# Shaping an antibody Fv against a RelE/ParE family toxin

Our target is a type II toxin-antitoxin system RelE/ParE family toxin.

Target sequence: MAPRRRRVVWAKSARQALDDVIGRIAEDSRDAARRVLSQALESASTLTSFAERGRGVPELGDPAIRELFVYSYRLLYEIRNGTVAVIGFVHGARDFDDWWQRSSLKTLLPPLTK

Starting Fv: VH: QVQLQESGPGLVKPSETLSLTCTVSGFSYTKVEDHWVRQAPGKGLEWLGVIFLLVLKLYNTPFTSRLTISVDTSKNQFSLKLSSVTAADTAVYYCAREDEDDNIHWGQGTLVTVSS VL: EIVLTQSPDFQSVTPKEKVTITCRASQSVSKNLHWYQQKPDQSPKLLIKHASTLASGIPSRFSGSGSGTDFTLTINSLEAEDAATYYCQQDKNSSYTFGQGTKLEIK

Structure prediction before any mutation:
Amino acid sequence: MAPRRRRVVWAKSARQALDDVIGRIAEDSRDAARRVLSQALESASTLTSFAERGRGVPELGDPAIRELFVYSYRLLYEIRNGTVAVIGFVHGARDFDDWWQRSSLKTLLPPLTK
Amino acid sequence: QVQLQESGPGLVKPSETLSLTCTVSGFSYTKVEDHWVRQAPGKGLEWLGVIFLLVLKLYNTPFTSRLTISVDTSKNQFSLKLSSVTAADTAVYYCAREDEDDNIHWGQGTLVTVSS
Amino acid sequence: EIVLTQSPDFQSVTPKEKVTITCRASQSVSKNLHWYQQKPDQSPKLLIKHASTLASGIPSRFSGSGSGTDFTLTINSLEAEDAATYYCQQDKNSSYTFGQGTKLEIK
């Protein structure tokens, strides 16, 4: 039961989403922004050894696409051969729908059932 | 111990880009906040921007259109570029690193003069 | 933007006297208020963090108090090496600000 080791990478859009969320939080509290950022990075770092620890994304039917919760945010990631790609950082179901509509992953994934 | 040193040209012409690098030596933490602060001659301290945890950049509002801060983790360096400078940008520029225990280490500062 | 206003701008003091410097924030910064000392041609030096916590290596004659909008730095028995400019600084939100500074000189 030795865990597979994968390199964790951040998609440019996921990194931008994280930056935007943290920037908004920091407008009110630097301490809160620091905590959320630290937890997001720490949670992502665990995926190098425990990529399957996240749950399947309820809106998708692909077991390679998973999520972790960082406070009320969803850290979306894709398990790949040799890597884990963080592909999104969203809040709630409505933000997921917006993210999904803009995502190039729609063209690469099987159609979802409702 | 942790030491910071600013480096870069001391003289920059108006309208050009001021460019500085902060080199960090000694023990390196990953949970740090890296800052740029400046001080015009005879004036107070002015914060320019920060890089949280070597990842996220926040800029002081007056500088958002002219300032870029970057990090090179492989060299343990972070850098500042300030475009379209004027004489008002003449100052001593400091880099600083704050660790997760709220200890802060300052560079010695470098004077940058903006003059024809 | 949170504006920090220090008082006084300048003070000439006699050694061994008690010195009080105030810092008022335009809106609450909770305890996210720090005090720095800067001597001529030197980098700033952290004295007090989070309103009242003495930074490492700082003499116990320095103390800080306050929360919210009103803060005080106290030097209980001024020594000659305390001649410097003192700044308050807040990091409550994404915009760090410094007070305008208080210059202390020895009579």

Every structure and binding outcome here is computed, and none is measured.

## The light chain around target R30

We begin with L:Y96L, where L: marks the light chain and H: the heavy, each numbered sequentially, and target residues go unprefixed. Predicted affinity is retained from the running best, for now the starting design. This CDR-L3 tyrosine lies against R30 and hydrogen-bonds to it. Leucine keeps only the packing, and L:K92 loses its bond to the D28 backbone. Those bonds seem dispensable here, but tyrosine stays.

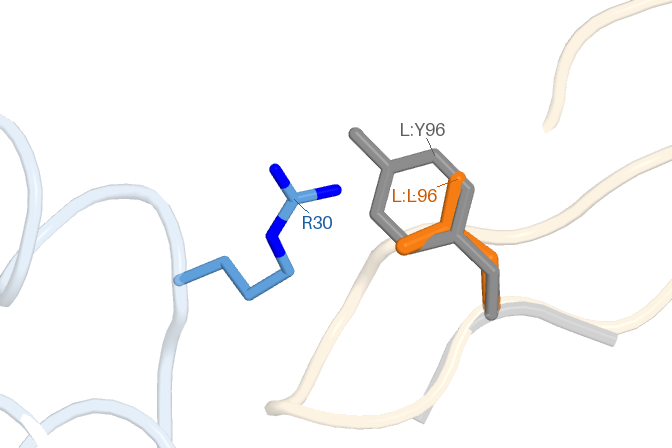
L:Y96L beside R30, with the old side chain in gray, the new one in orange and the target in blue. Only one of the repeated predictions is pictured each time, with dashes for its possible hydrogen bonds; the text counts only contacts that most of the models share.

The L:S94R mutant is predicted to associate about as readily as the running best. Arginine preserves the backbone hydrogen bond and packing with A26, and adds packing and a salt bridge with E27. An extra charge pair need not pay, perhaps because water competes for it. We keep serine.

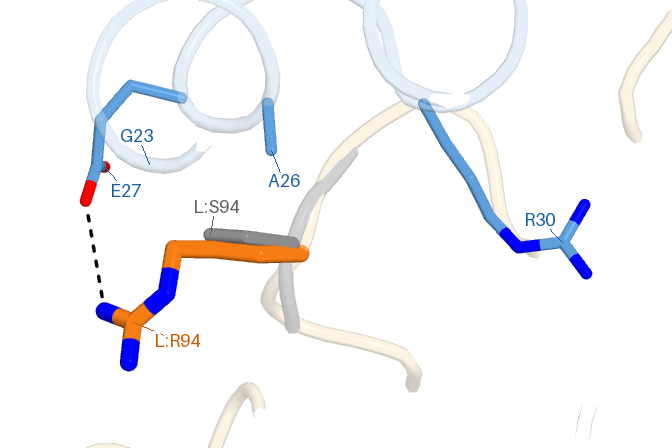
L:S94R with target G23, A26, E27 and R30.

## The heavy chain near target R30, R34 and L37

For H:F52R, the model gives impaired binding. Phenylalanine, in CDR-H2, rests against R30 and L37, while the mutant cannot be placed reliably. A positive charge plausibly sits badly between an arginine and a leucine, and we leave it behind.

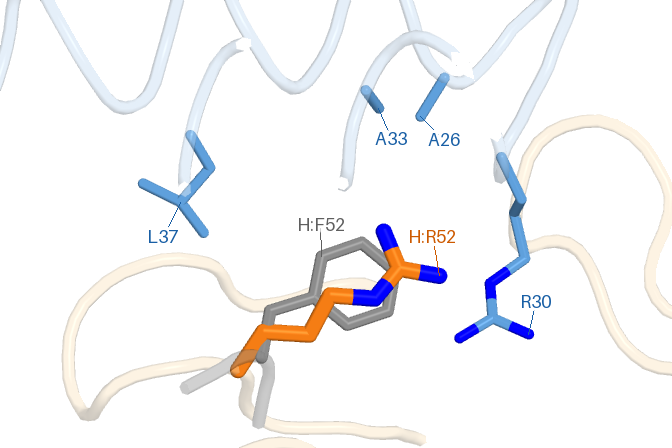
H:F52R laid onto the earlier design's pose, with target A26, R30, A33 and L37.

Now take the opposite charge, H:F52D. It makes the Fv bind worse in the prediction, again without a dependable pose. Aspartate could in principle pair with R30, but it cannot supply the ring's nonpolar surface. We infer that this position prefers a hydrophobic residue, and phenylalanine stays.

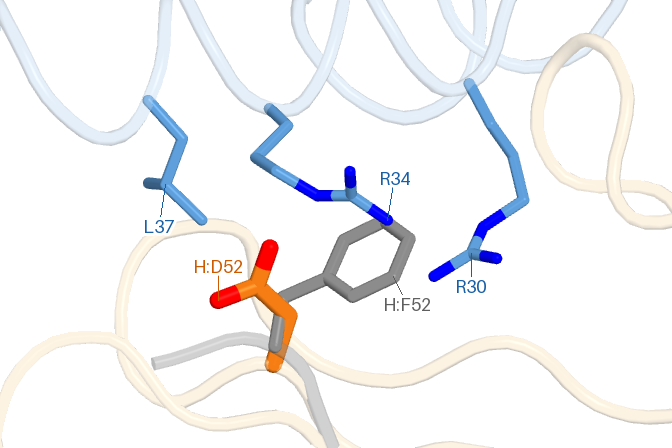
H:F52D laid onto the earlier design's pose, with target R30, R34 and L37.

With H:E33W, in CDR-H1, computed affinity holds about level. Glutamate's salt bridges to R30 and R34 give way to tryptophan packing against both. Nearby, H:F52 gains contact with R34 and H:V55 with L37, while H:V55 loses its backbone bond to R15 and H:L56 leaves D19. Gains and losses may cancel, and we keep glutamate.

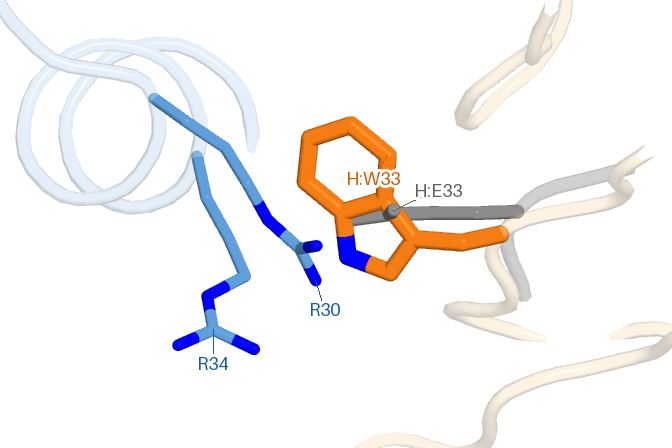
H:E33W with target R30 and R34.

The H:H35L mutant is expected to associate about as readily as the running best. Neither histidine nor leucine makes lasting contact with the target from this CDR-H1 position, which fits the result. Histidine remains.

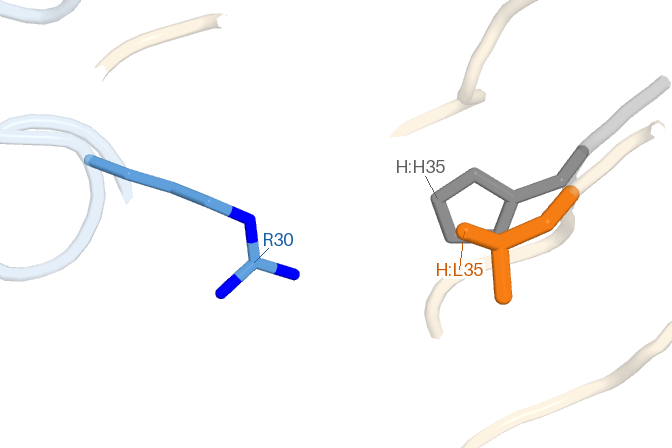
H:H35L with target R30.

## CDR-L3 beside target D28 and R30

For L:K92H, modelled binding is essentially unaltered. The hydrogen bond to the D28 backbone goes, as does the one between L:N32 and D31. The backbone-to-backbone bond with R30 survives, and such a bond needs no particular side chain. We stay with lysine.

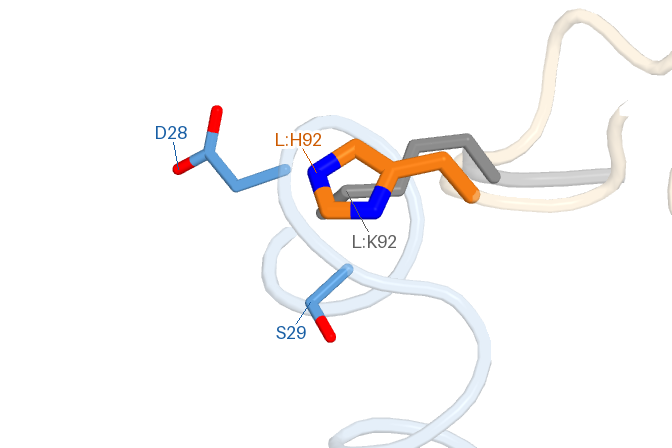
L:K92H with target D28 and S29.

Next door, L:D91W is predicted to make the Fv bind worse. Aspartate sits against R30 and forms a salt bridge with it, whereas tryptophan leaves the pose uncertain. Lost charge, added bulk or both could be responsible, and aspartate is kept.

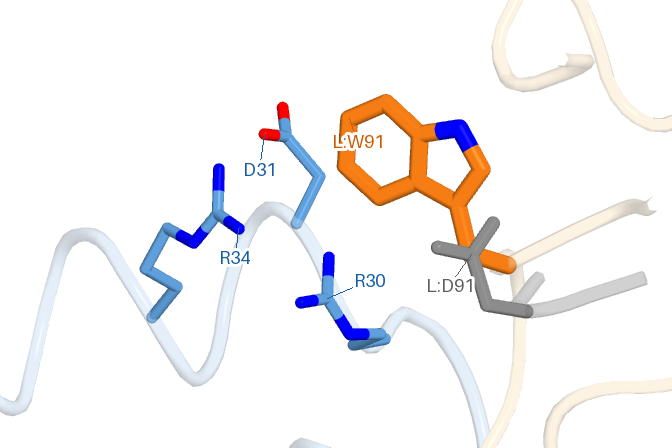
L:D91W with target R30, D31 and R34.

## CDR-H2 against the target's helices

With H:L53G, predicted affinity falls below the running best. Leucine covers L37, S38 and L41 along a helix, and the glycine mutant finds no trustworthy placement. Removing the side chain probably gives up hydrophobic contact and may loosen the loop, so leucine stays.

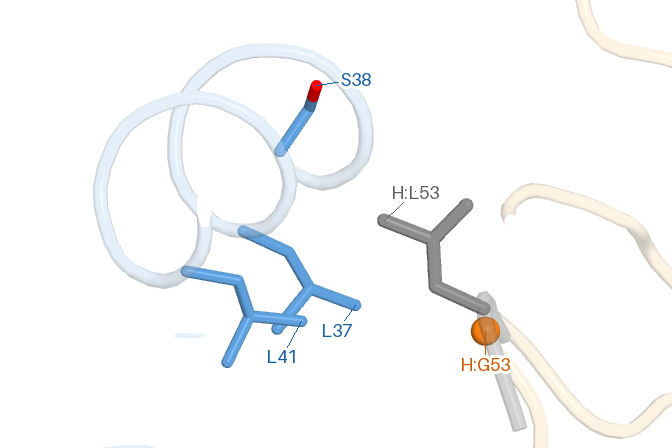
H:L53G with target L37, S38 and L41.

The H:L56F mutant is predicted to associate more readily than the running best. Leucine touches D19 and I22, and phenylalanine keeps both while reaching L37. H:V55 also meets L37, as H:F52 loses it. The larger ring seems to span the nonpolar surface between I22 and L37 better. We carry this replacement forward.

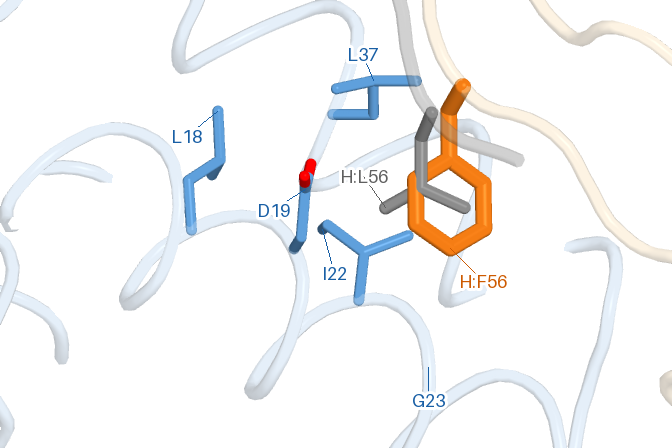
H:L56F with target L18, D19, I22, G23 and L37.

On that background, the model gives improved binding for H:F52I. Phenylalanine by now leans only on R30, whereas isoleucine lies against R34 and L37. Elsewhere H:K31 gains a salt bridge with E42, H:F56 reaches G23, and L:N93 slips off D28. A smaller, branched hydrophobe may let the heavy chain settle more snugly. This mutant becomes the running best.

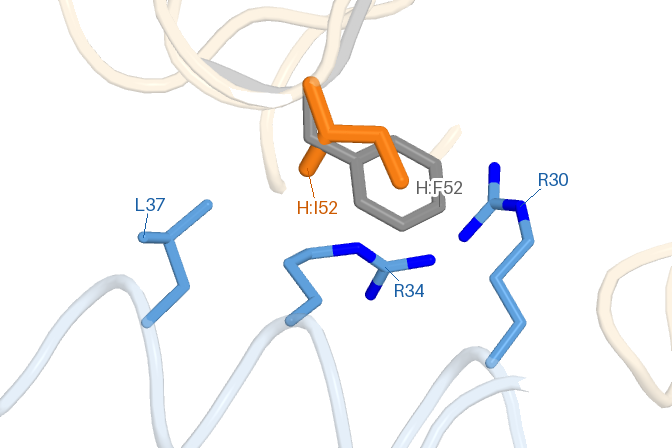
H:F52I with target R30, R34 and L37.

## CDR-L3 along target A26 to R30

L:N93L makes the Fv bind far worse in the prediction. Asparagine only grazes A26, E27, D28 and R30. Leucine packs against D28 and bonds to R30 through its backbone, but the salt bridge from L:D91 to R30 disappears. That loss may outweigh the local gains, and we keep asparagine.

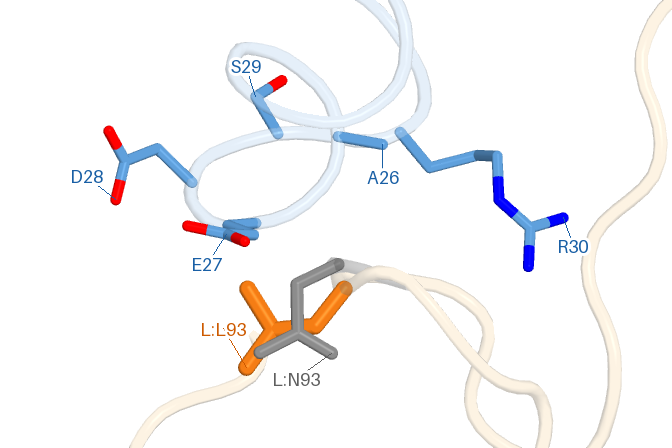
L:N93L with target A26, E27, D28, S29 and R30.

With L:Y96D, computed affinity improves over the running best. Tyrosine's hydrogen bond and packing with R30 become a salt bridge, and the L:N93 backbone gains a bond to R30. Meanwhile H:E33 and L:D91 lose their bridges to R30, and H:I52 leaves R34. Since leucine at L:96 made little difference earlier, the likely benefit is a well-placed negative charge. We carry aspartate forward.

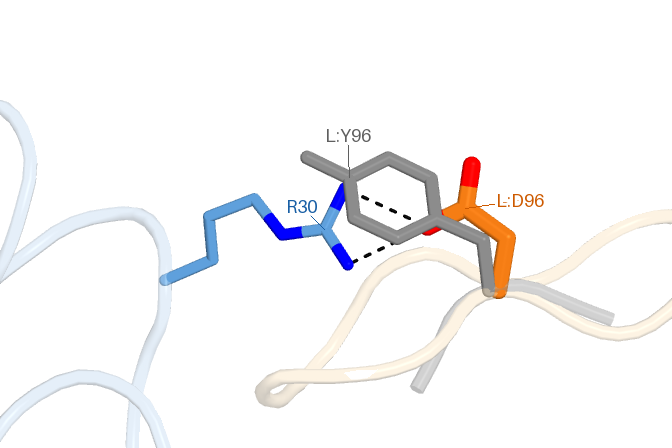
L:Y96D with target R30.

Now consider L:N93L with L:D96 in place. This mutant is predicted to associate about as readily as the running best. Packing shifts from E27 to D28, and the backbone bond to R30 persists. L:S94 trades its packing against A26 for hydrogen bonds to the A26 and E27 backbones and to R30. Perhaps leucine is tolerated because R30 no longer relies on L:D91. Asparagine stays.

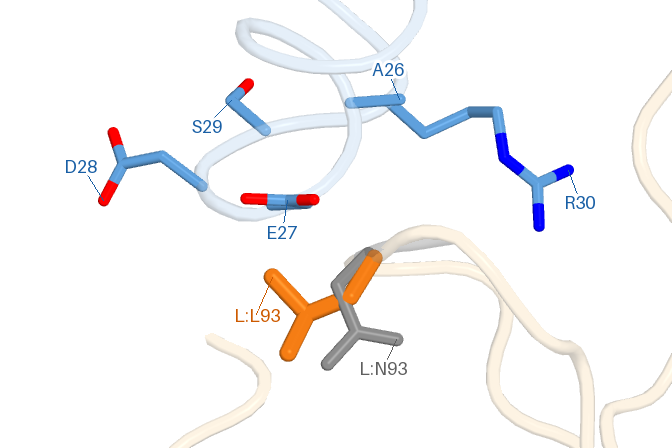
L:N93L beside target residues A26 through R30.

## CDR-H1 at target R34

For H:E33W on the present background, the model gives severely impaired binding. Glutamate's salt bridge with R34 becomes tryptophan packing, and L:K92 regains its bond to the D28 backbone. Recall that this replacement was neutral earlier. The R34 bridge may matter more in the rearranged interface, though the contacts alone do not explain so large a drop. We keep glutamate.

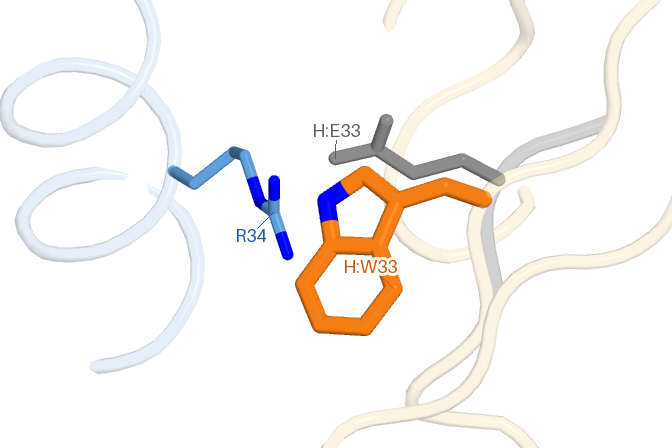
H:E33W with target R34.

## The CDR-L3 backbone at target R30

L:K92Y is expected to make the Fv bind much as the running best does. Lysine and tyrosine make the same backbone-to-backbone bond with R30, as histidine did. The position appears to work through its main chain, and lysine remains.

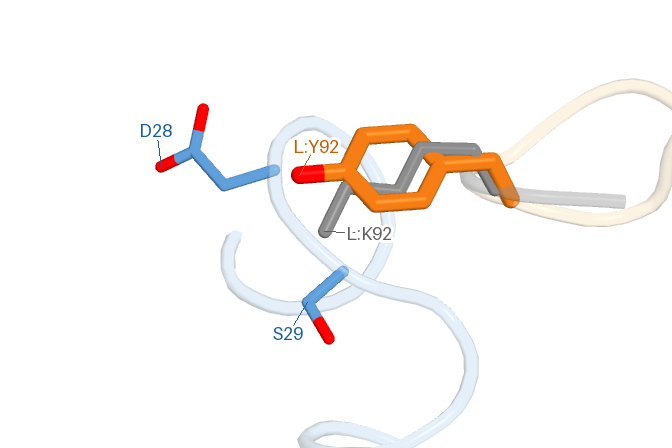
L:K92Y with target D28 and S29.

## The interface as a whole

The best design in this series is H:F52I + H:L56F + L:Y96D. It is predicted to bind far better than the start, with a confidently modelled interface.

Its sequence: VH: QVQLQESGPGLVKPSETLSLTCTVSGFSYTKVEDHWVRQAPGKGLEWLGVIILLVFKLYNTPFTSRLTISVDTSKNQFSLKLSSVTAADTAVYYCAREDEDDNIHWGQGTLVTVSS VL: EIVLTQSPDFQSVTPKEKVTITCRASQSVSKNLHWYQQKPDQSPKLLIKHASTLASGIPSRFSGSGSGTDFTLTINSLEAEDAATYYCQQDKNSSDTFGQGTKLEIK

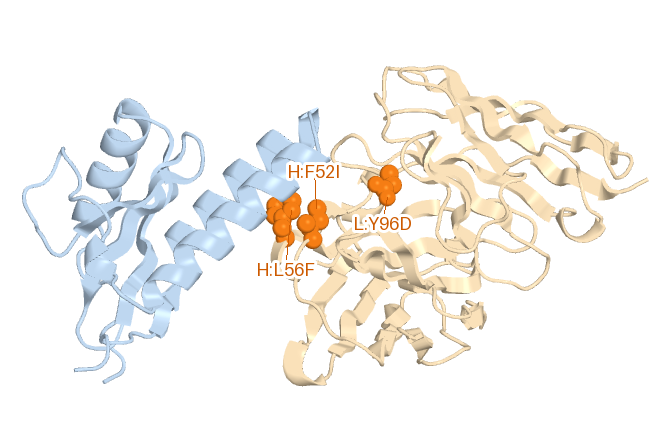
The whole complex, with the target in pale blue, the binder in pale orange and the side chains of H:F52I + H:L56F + L:Y96D as orange spheres.

So what does this target want? First, the predictions favor hydrophobic CDR-H2 side chains gathered around L37: a compact H:I52, a leucine at H:53, and an aromatic H:F56 that also covers D19, I22 and G23. H:V55 joins them while its backbone bonds to R15.

Second, they favor acidic partners for the target's arginines, with L:D96 facing R30 and H:E33 facing R34. The backbone of L:92 to L:94 holds A26 and R30, with some freedom of side chain at L:92 and L:94. H:K31 pairs with E42 and L:N32 with D31, though no mutant tests either directly.

The predictions argue against either charge at H:52, glycine at H:53 and tryptophan at L:91. They also counsel care with tryptophan at H:33 and leucine at L:93, each harmless on one background and very costly on another. Before making a replacement near R30 or R34, check which acidic residue each arginine is paired with.